A binder for this site faces a mixed chemical problem. The target, a bacterial polymerase nucleotidyl transferase domain-containing protein, exposes aromatic and aliphatic side chains among charged and polar ones. Covering the oily patches sheds water, but any polar group buried along the way needs a new partner.

The target sequence is: MASDWKKILESKQVQLTEFCQHYRVLKMELFGSATGDNFDEEKSDLDFLVQFTPMSPVEYANCFFGLREALNKLFNRSIDLVEINSIRNPYFLQSIEKSRVILYAA

The starting design, a 74-residue minibinder, is: MKELIKELKKEQAEGFFEFAKEYFESVEGDDKKTLREAARFASYAIILATEAGEKEMVEELKKFLNKILKRLAQ

All structures and outcomes here are computed predictions, untested by experiment.

The binder's first helix runs from target Phe92 past Tyr60 to Pro57, and its second lies along target Val58 to Arg68. Each trial alters the best design so far and is compared with it. Residues belong to the binder unless marked as the target's.

Trial 1. Are Leu4→Met, Ile5→Leu and Phe41→Tyr beneficial, detrimental or neutral?

Result: Strongly detrimental to predicted binding. Originally, Leu4 rests on target Phe92 and Ile5 on target Asp80, while Phe41, in the second helix, covers target Pro57 and Val58. The variant has no reliable pose, so no new contacts reveal which change is responsible.

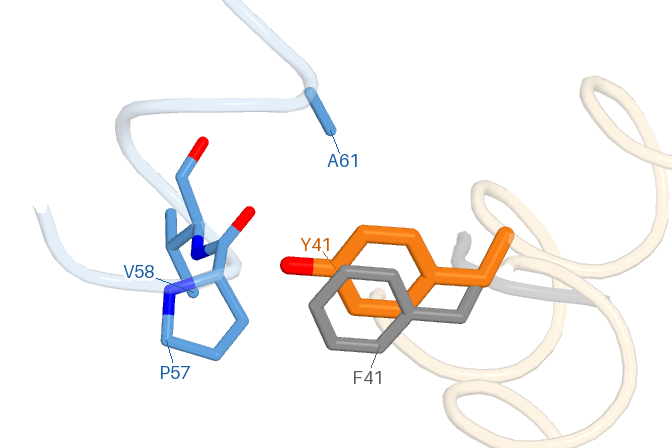
Phe41→Tyr near target Pro57, Val58 and Ala61, with old side chains gray, new ones orange and target residues blue. Here and below, any dashes link polar atoms that lie close in one sampled model; the description keeps to bonds found in a majority of the models.

Trial 2. Are Ile5→Tyr and Lys9→Met bad news for binding?

Result: Yes, predicted binding suffers badly. Both positions face target Asp80, with which Lys9 forms a salt bridge despite the nearby positive charge of target Arg68. Methionine cannot make that bridge, and tyrosine may crowd the spot, but without a trustworthy pose these remain guesses.

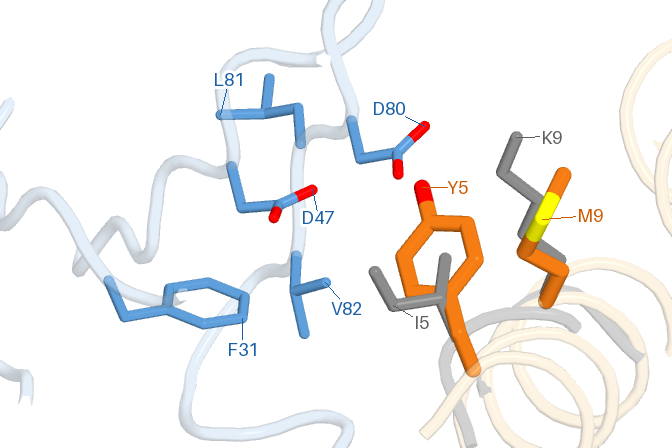
Ile5→Tyr and Lys9→Met near target Asp80, Leu81 and Val82.

Trial 3. Do Glu7→Leu and Arg40→Gln push affinity up or down?

Result: Up, by prediction, and both changes are kept. Leu7 only grazes target Asn89, as the glutamate did, and Gln40 inherits the arginine's hydrogen bond to target Asn62. A neutral amide can evidently serve there, but the contacts do not explain the gain.

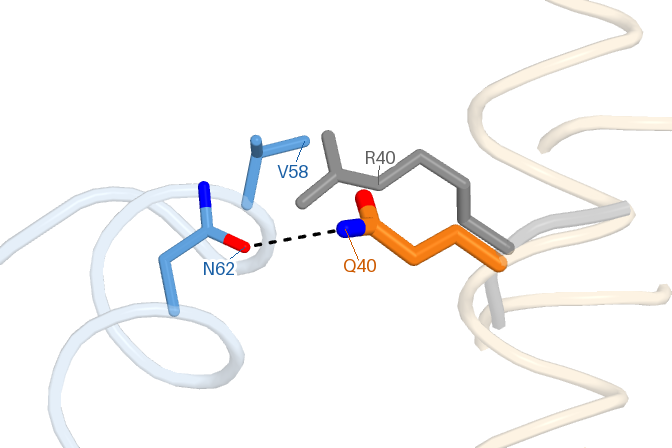
Arg40→Gln near target Val58 and Asn62.

Trial 4. Which label suits Glu11→Asn with Gln12→Leu: beneficial, detrimental or neutral?

Result: Detrimental, as modelled. Asn11 gives up the glutamate's contact with target Arg88. Leu12 still touches target Phe64 but cannot donate or accept the hydrogen bond that glutamine shared with target Tyr60. Either loss could matter.

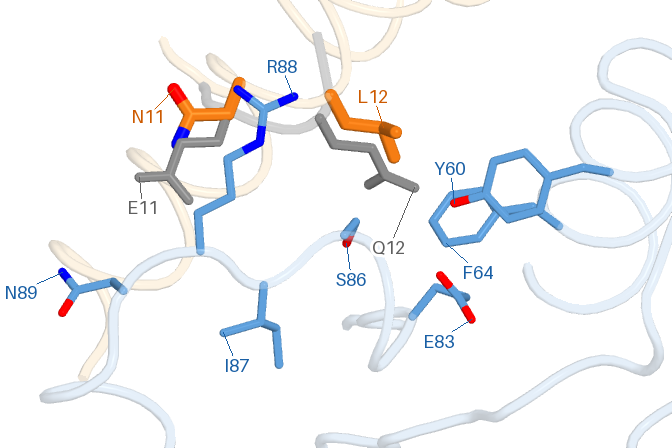
Gln12→Leu and Glu11→Asn near target Tyr60, Phe64 and Arg88.

Trial 5. Does binding suffer with Glu37→Ile and Tyr44→Trp?

Result: Yes, it is predicted to weaken. Ile37 draws back from target Val58. Trp44 covers target Ala61 and Phe65 as tyrosine did, but loses its hydrogen bond to target Asn62. Gln40 loses its bond there too, suggesting that the larger ring may displace its neighbors.

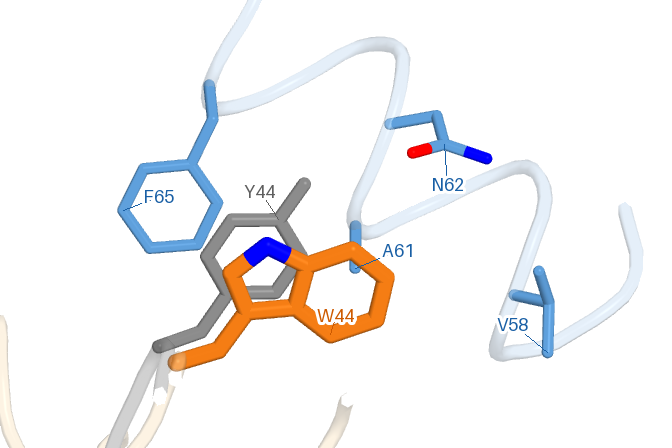
Tyr44→Trp near target Ala61, Asn62 and Phe65.

Trial 6. Which way do Glu14→Gln and Phe16→Trp move affinity?

Result: Far down, in the prediction. Neutralizing Glu14 removes its salt bridge with target Arg88. Trp16 meets the same target Tyr60, Ala61 and Phe65 as the phenylalanine, but Gln12 leaves target Tyr60 and Phe64 for Ser86. Lost charge pairing and crowding may both contribute.

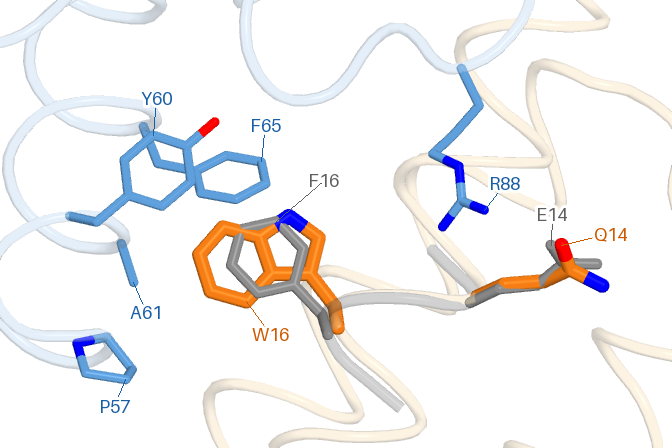
Phe16→Trp and Glu14→Gln near target Tyr60, Ala61, Phe65 and Arg88.

Trial 7. Is Gln12→Trp with Phe16→Ile beneficial, detrimental or neutral?

Result: Severely detrimental, computationally. These positions lie a helical turn apart, over target Tyr60, Phe64 and Phe65. The changes replace a hydrogen-bonding amide with a bulky ring, and a flat ring with a branched chain. No convincing pose emerges to separate their effects.

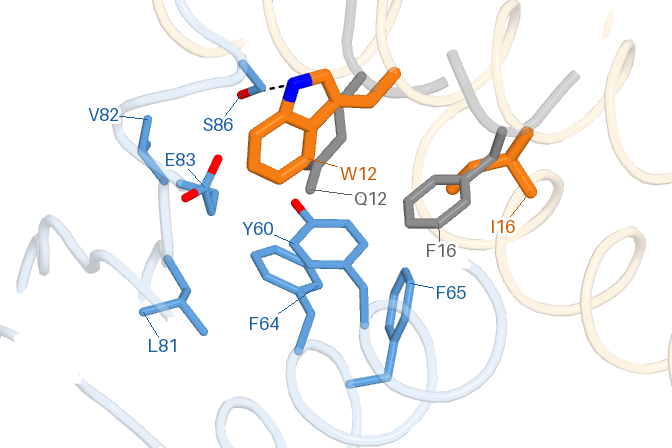
Gln12→Trp and Phe16→Ile near target Tyr60, Phe64 and Phe65.

Trial 8. Do Phe19→Trp, Phe41→Leu and Tyr44→Lys spell trouble for binding?

Result: No, predicted binding rises, and this becomes the best design so far. Trp19 keeps target Pro57 and also reaches Tyr60, while Tyr23 newly touches target Pro57. Leu41 retains target Pro57 and Val58, and Lys44 retains target Phe65, though both release target Ala61 and the position 44 bond to target Asn62 goes. Slimmer second-helix residues may make room for the broader ring, but the credit belongs to the set.

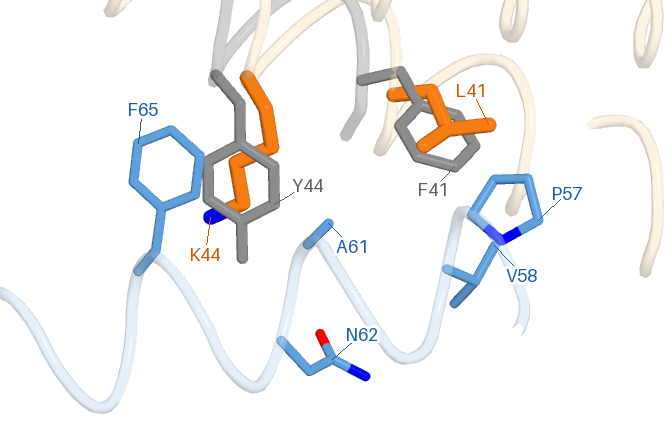
Phe41→Leu and Tyr44→Lys near target Pro57, Val58, Ala61 and Phe65.

Trial 9. Would you expect Leu8→Val and Lys9→Asn to raise or lower affinity?

Result: Neither, the prediction suggests, and they are not kept. Val8 holds target Phe92 but loses Val82 and Ile87. Asn9 drops both the salt bridge to target Asp80 and the repulsion from target Arg68, which may roughly cancel. Leu7 meanwhile settles against target Asn89.

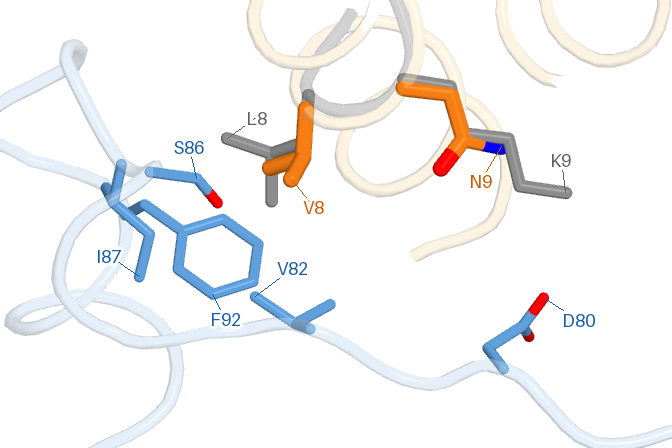
Leu8→Val and Lys9→Asn near target Asp80, Val82, Ile87 and Phe92.

Trial 10. How would you label Glu37→Thr, Leu41→Glu and Ile47→Val: beneficial, detrimental or neutral?

Result: Highly detrimental to predicted affinity. Thr37 leaves target Val58, and Glu41 abandons target Pro57 and Val58, plausibly because a carboxylate is costly to bury against hydrocarbon. The binder shifts, bringing position 47 from target Phe65 alone onto Tyr60, Ala61 and Phe64 as well, without making up the loss.

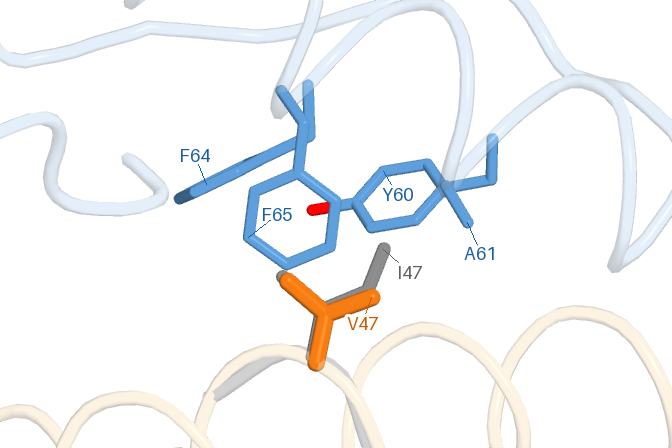
Ile47→Val near target Tyr60, Ala61, Phe64 and Phe65, with the old binder laid onto the new pose.

Trial 11. Are Lys9→Arg and Gln12→Ile bad news for binding?

Result: Yes, modelled binding falls. Arg9 reproduces the lysine's attraction to target Asp80 and its repulsion from target Arg68. Ile12 keeps target Phe64 but forfeits the bond to target Tyr60, and Glu11 slips off target Arg88. The echo of trial 4 suggests that the amide at position 12 matters.

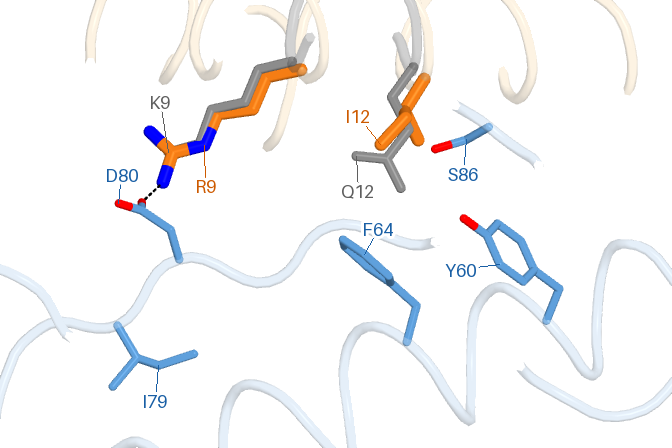
Gln12→Ile and Lys9→Arg near target Tyr60, Phe64 and Asp80.

Trial 12. Is affinity higher or lower with Leu8→Phe and Glu11→Asp?

Result: Higher, as computed, and both changes carry forward. Phe8 keeps target Val82 and Ile87 and trades Phe92 for Glu83 and Ser86, perhaps because a flat ring spans this strand and loop better. Asp11 preserves a negative charge against target Arg88, and Leu7 now rests on target Asn89.

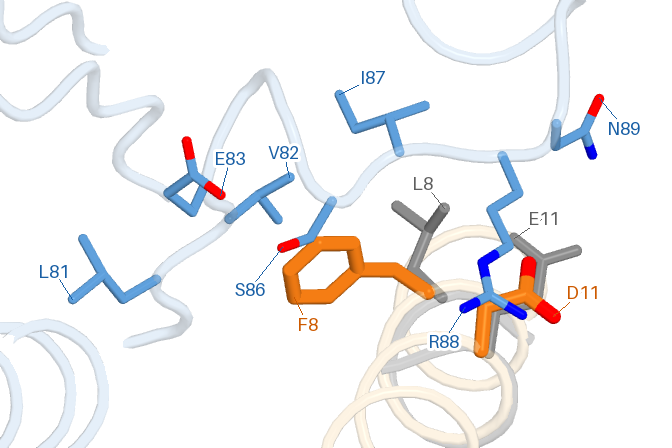
Leu8→Phe and Glu11→Asp near target Val82, Glu83, Ser86, Ile87 and Arg88.

Trial 13. Are Tyr23→Arg, Glu37→Asp and Leu48→Asn beneficial, detrimental or neutral?

Result: Very detrimental, the prediction says. Tyr23 had covered target Pro57 and Val58, Glu37 target Val58, and Leu48 target Phe65. Each replacement is more polar or shorter, probably a poor match for these oily partners, though no dependable pose is available to check.

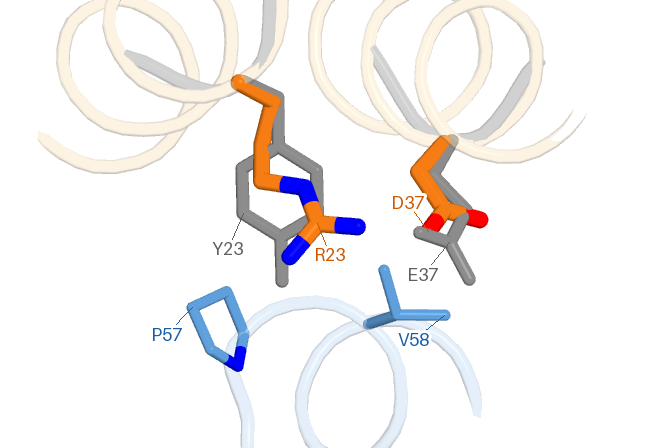
Tyr23→Arg and Glu37→Asp near target Pro57 and Val58, with the variant laid onto the earlier design's pose.

Trial 14. Do Gln12→Gly and Trp19→Phe harm binding?

Result: Yes, the predicted drop is large. Gly12 loses target Tyr60 and Phe64, merely brushing Ser86, and glycine tends to loosen helices. Phe19 reaches target Pro57 but not Tyr60. Two holds on the same target ring thus vanish together, and Phe8 also loses target Glu83 and Ser86.

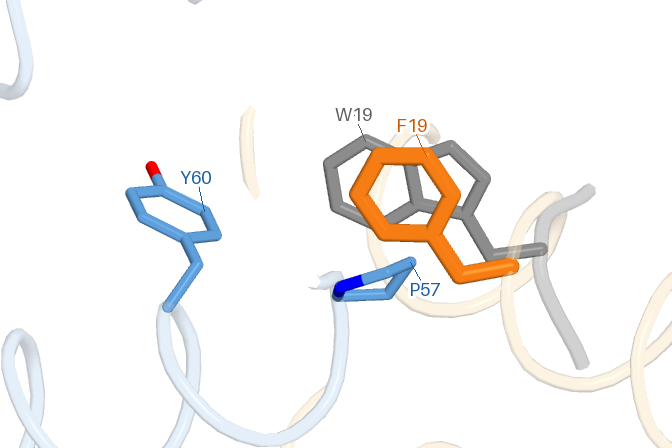
Trp19→Phe near target Pro57 and Tyr60.

Trial 15. Do Phe16→Trp and Glu18→Ser push affinity up or down?

Result: Down, as modelled. Position 18 has no lasting target contact in either form. Trp16 adds target Phe64 to the phenylalanine's partners, while Lys44 takes over from Gln40 at target Asn62. The contacts do not clearly explain the decline, but Trp16 also featured in trial 6 and may be oversized.

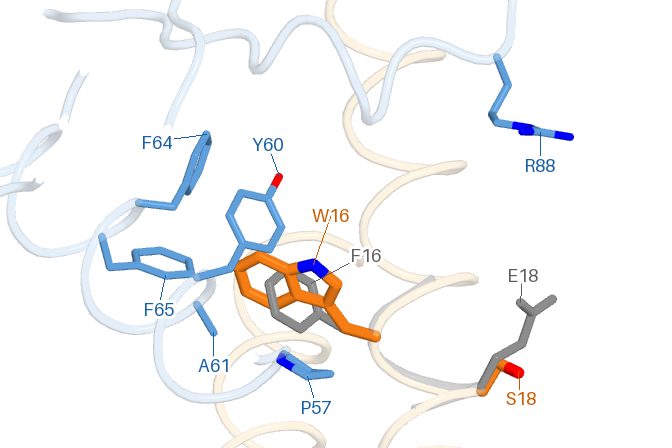
Phe16→Trp and Glu18→Ser, with target Tyr60, Ala61, Phe64 and Phe65.

Trial 16. Which describes Glu37→Phe with Ile47→Ala: beneficial, detrimental or neutral?

Result: About neutral in predicted binding, so the best design so far stands. Phe37 touches target Val58 as glutamate did, and Ala47 surrenders only glancing contacts with target Phe65 and Arg68. Both positions seem peripheral in this pose.

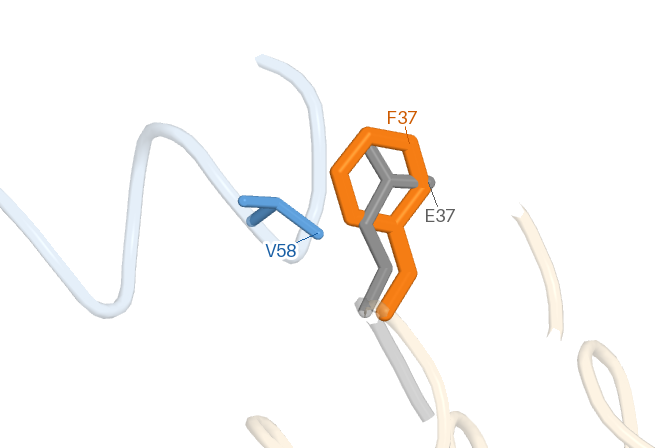
Glu37→Phe near target Val58.

Trial 17. Does binding suffer with Asp11→Leu, Phe16→Met and Lys44→Ile?

Result: Yes, it is expected to weaken. The binder shifts, and Leu11 leaves target Arg88 for Ile87 and Phe92. Met16 keeps only target Tyr60, while Ile44 spreads from target Phe65 onto Tyr60 and Ala61. Extra hydrophobic surface apparently cannot replace the acid and the ring.

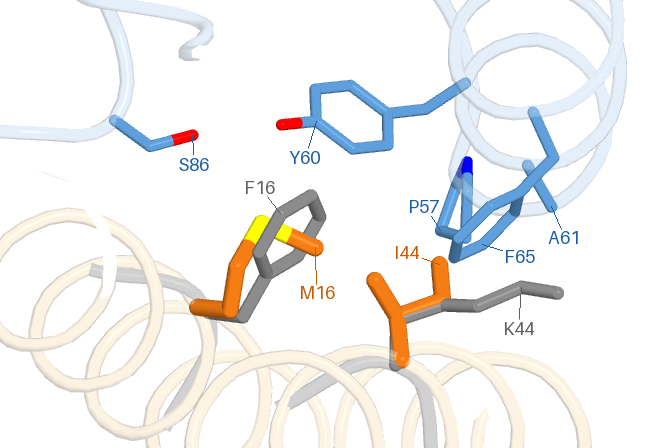
Phe16→Met and Lys44→Ile near target Tyr60, Ala61 and Phe65, with the old binder laid onto the new pose.

Trial 18. Which way does affinity go with Phe8→Trp and Leu41→Tyr?

Result: Down, by computation. Trp8 extends to target Phe64, Leu81 and Phe92 and hydrogen-bonds to Ser86. Tyr41 swaps packing on target Val58 for a bond to its backbone. However, Asp11 loses target Arg88 and Gln12 loses target Phe64, so the larger rings may gain contacts at their neighbors' expense.

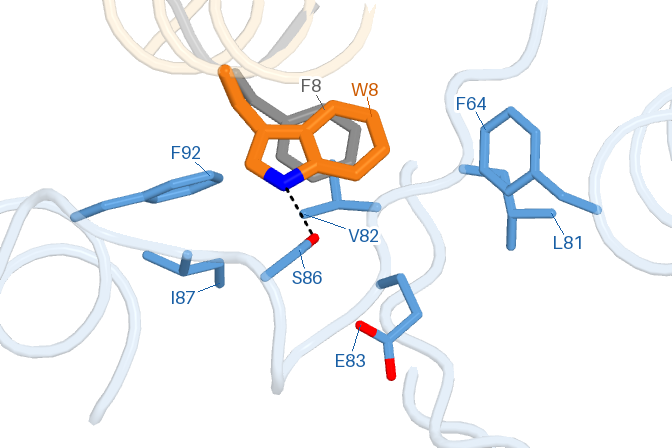
Phe8→Trp near target Phe64, Val82, Ser86, Ile87 and Phe92.

Trial 19. Are Gln12→Tyr and Glu37→Phe beneficial, detrimental or neutral?

Result: Detrimental, in the prediction. Tyr12 keeps target Phe64 and reaches Glu83 and Ser86, but lacks the bond to target Tyr60. Phe37 stays on target Val58, while Phe8 loses target Ile87 and Gln40 loses target Asn62. Since Phe37 belonged to a neutral pair in trial 16, Tyr12 is the likelier cause.

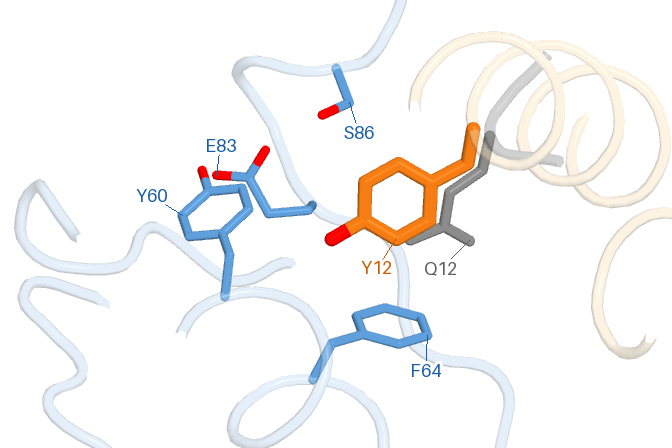
Gln12→Tyr near target Tyr60, Phe64, Glu83 and Ser86.

The best design overall comes from trial 12 and combines Glu7→Leu, Leu8→Phe, Glu11→Asp, Phe19→Trp, Arg40→Gln, Phe41→Leu and Tyr44→Lys. It is predicted to bind far better than the start, with a confidently modelled interface.

Its sequence is: MKELIKLFKKDQAEGFFEWAKEYFESVEGDDKKTLREAAQLASKAIILATEAGEKEMVEELKKFLNKILKRLAQ

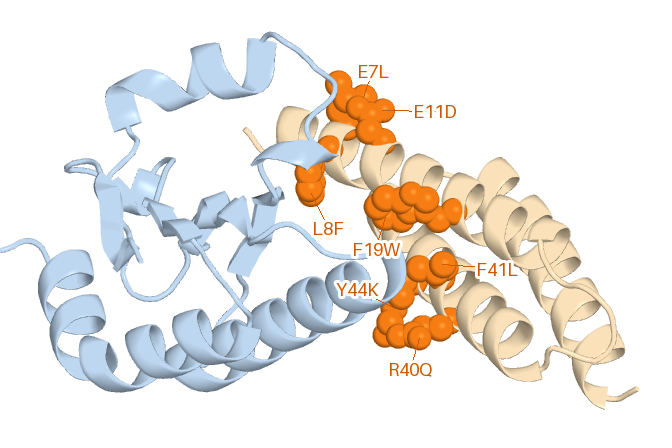
The final complex, with the target pale blue, the binder pale orange and side chains that differ from the start as orange spheres.

What does this target want? Since changes came in groups, each preference is an inference. The predictions favor a row of fitted rings on the first helix: Phe8 over target Val82 and Ile87, Phe16 over target Tyr60, Ala61 and Phe65, and Trp19 with Tyr23 around target Pro57. Among them they favor Gln12, bonded to target Tyr60, and acids at 11 and 14, facing target Arg88. On the second helix they favor leucines at 41 and 48 against target Val58 and Phe65, accompanied by Gln40 and Lys44, while positions 37 and 47 seem more forgiving. They disfavor replacing Gln12, enlarging positions 8 or 16 to tryptophan, removing the acids beside target Arg88, and putting charge or polarity in place of the side chains at 23, 41 and 48.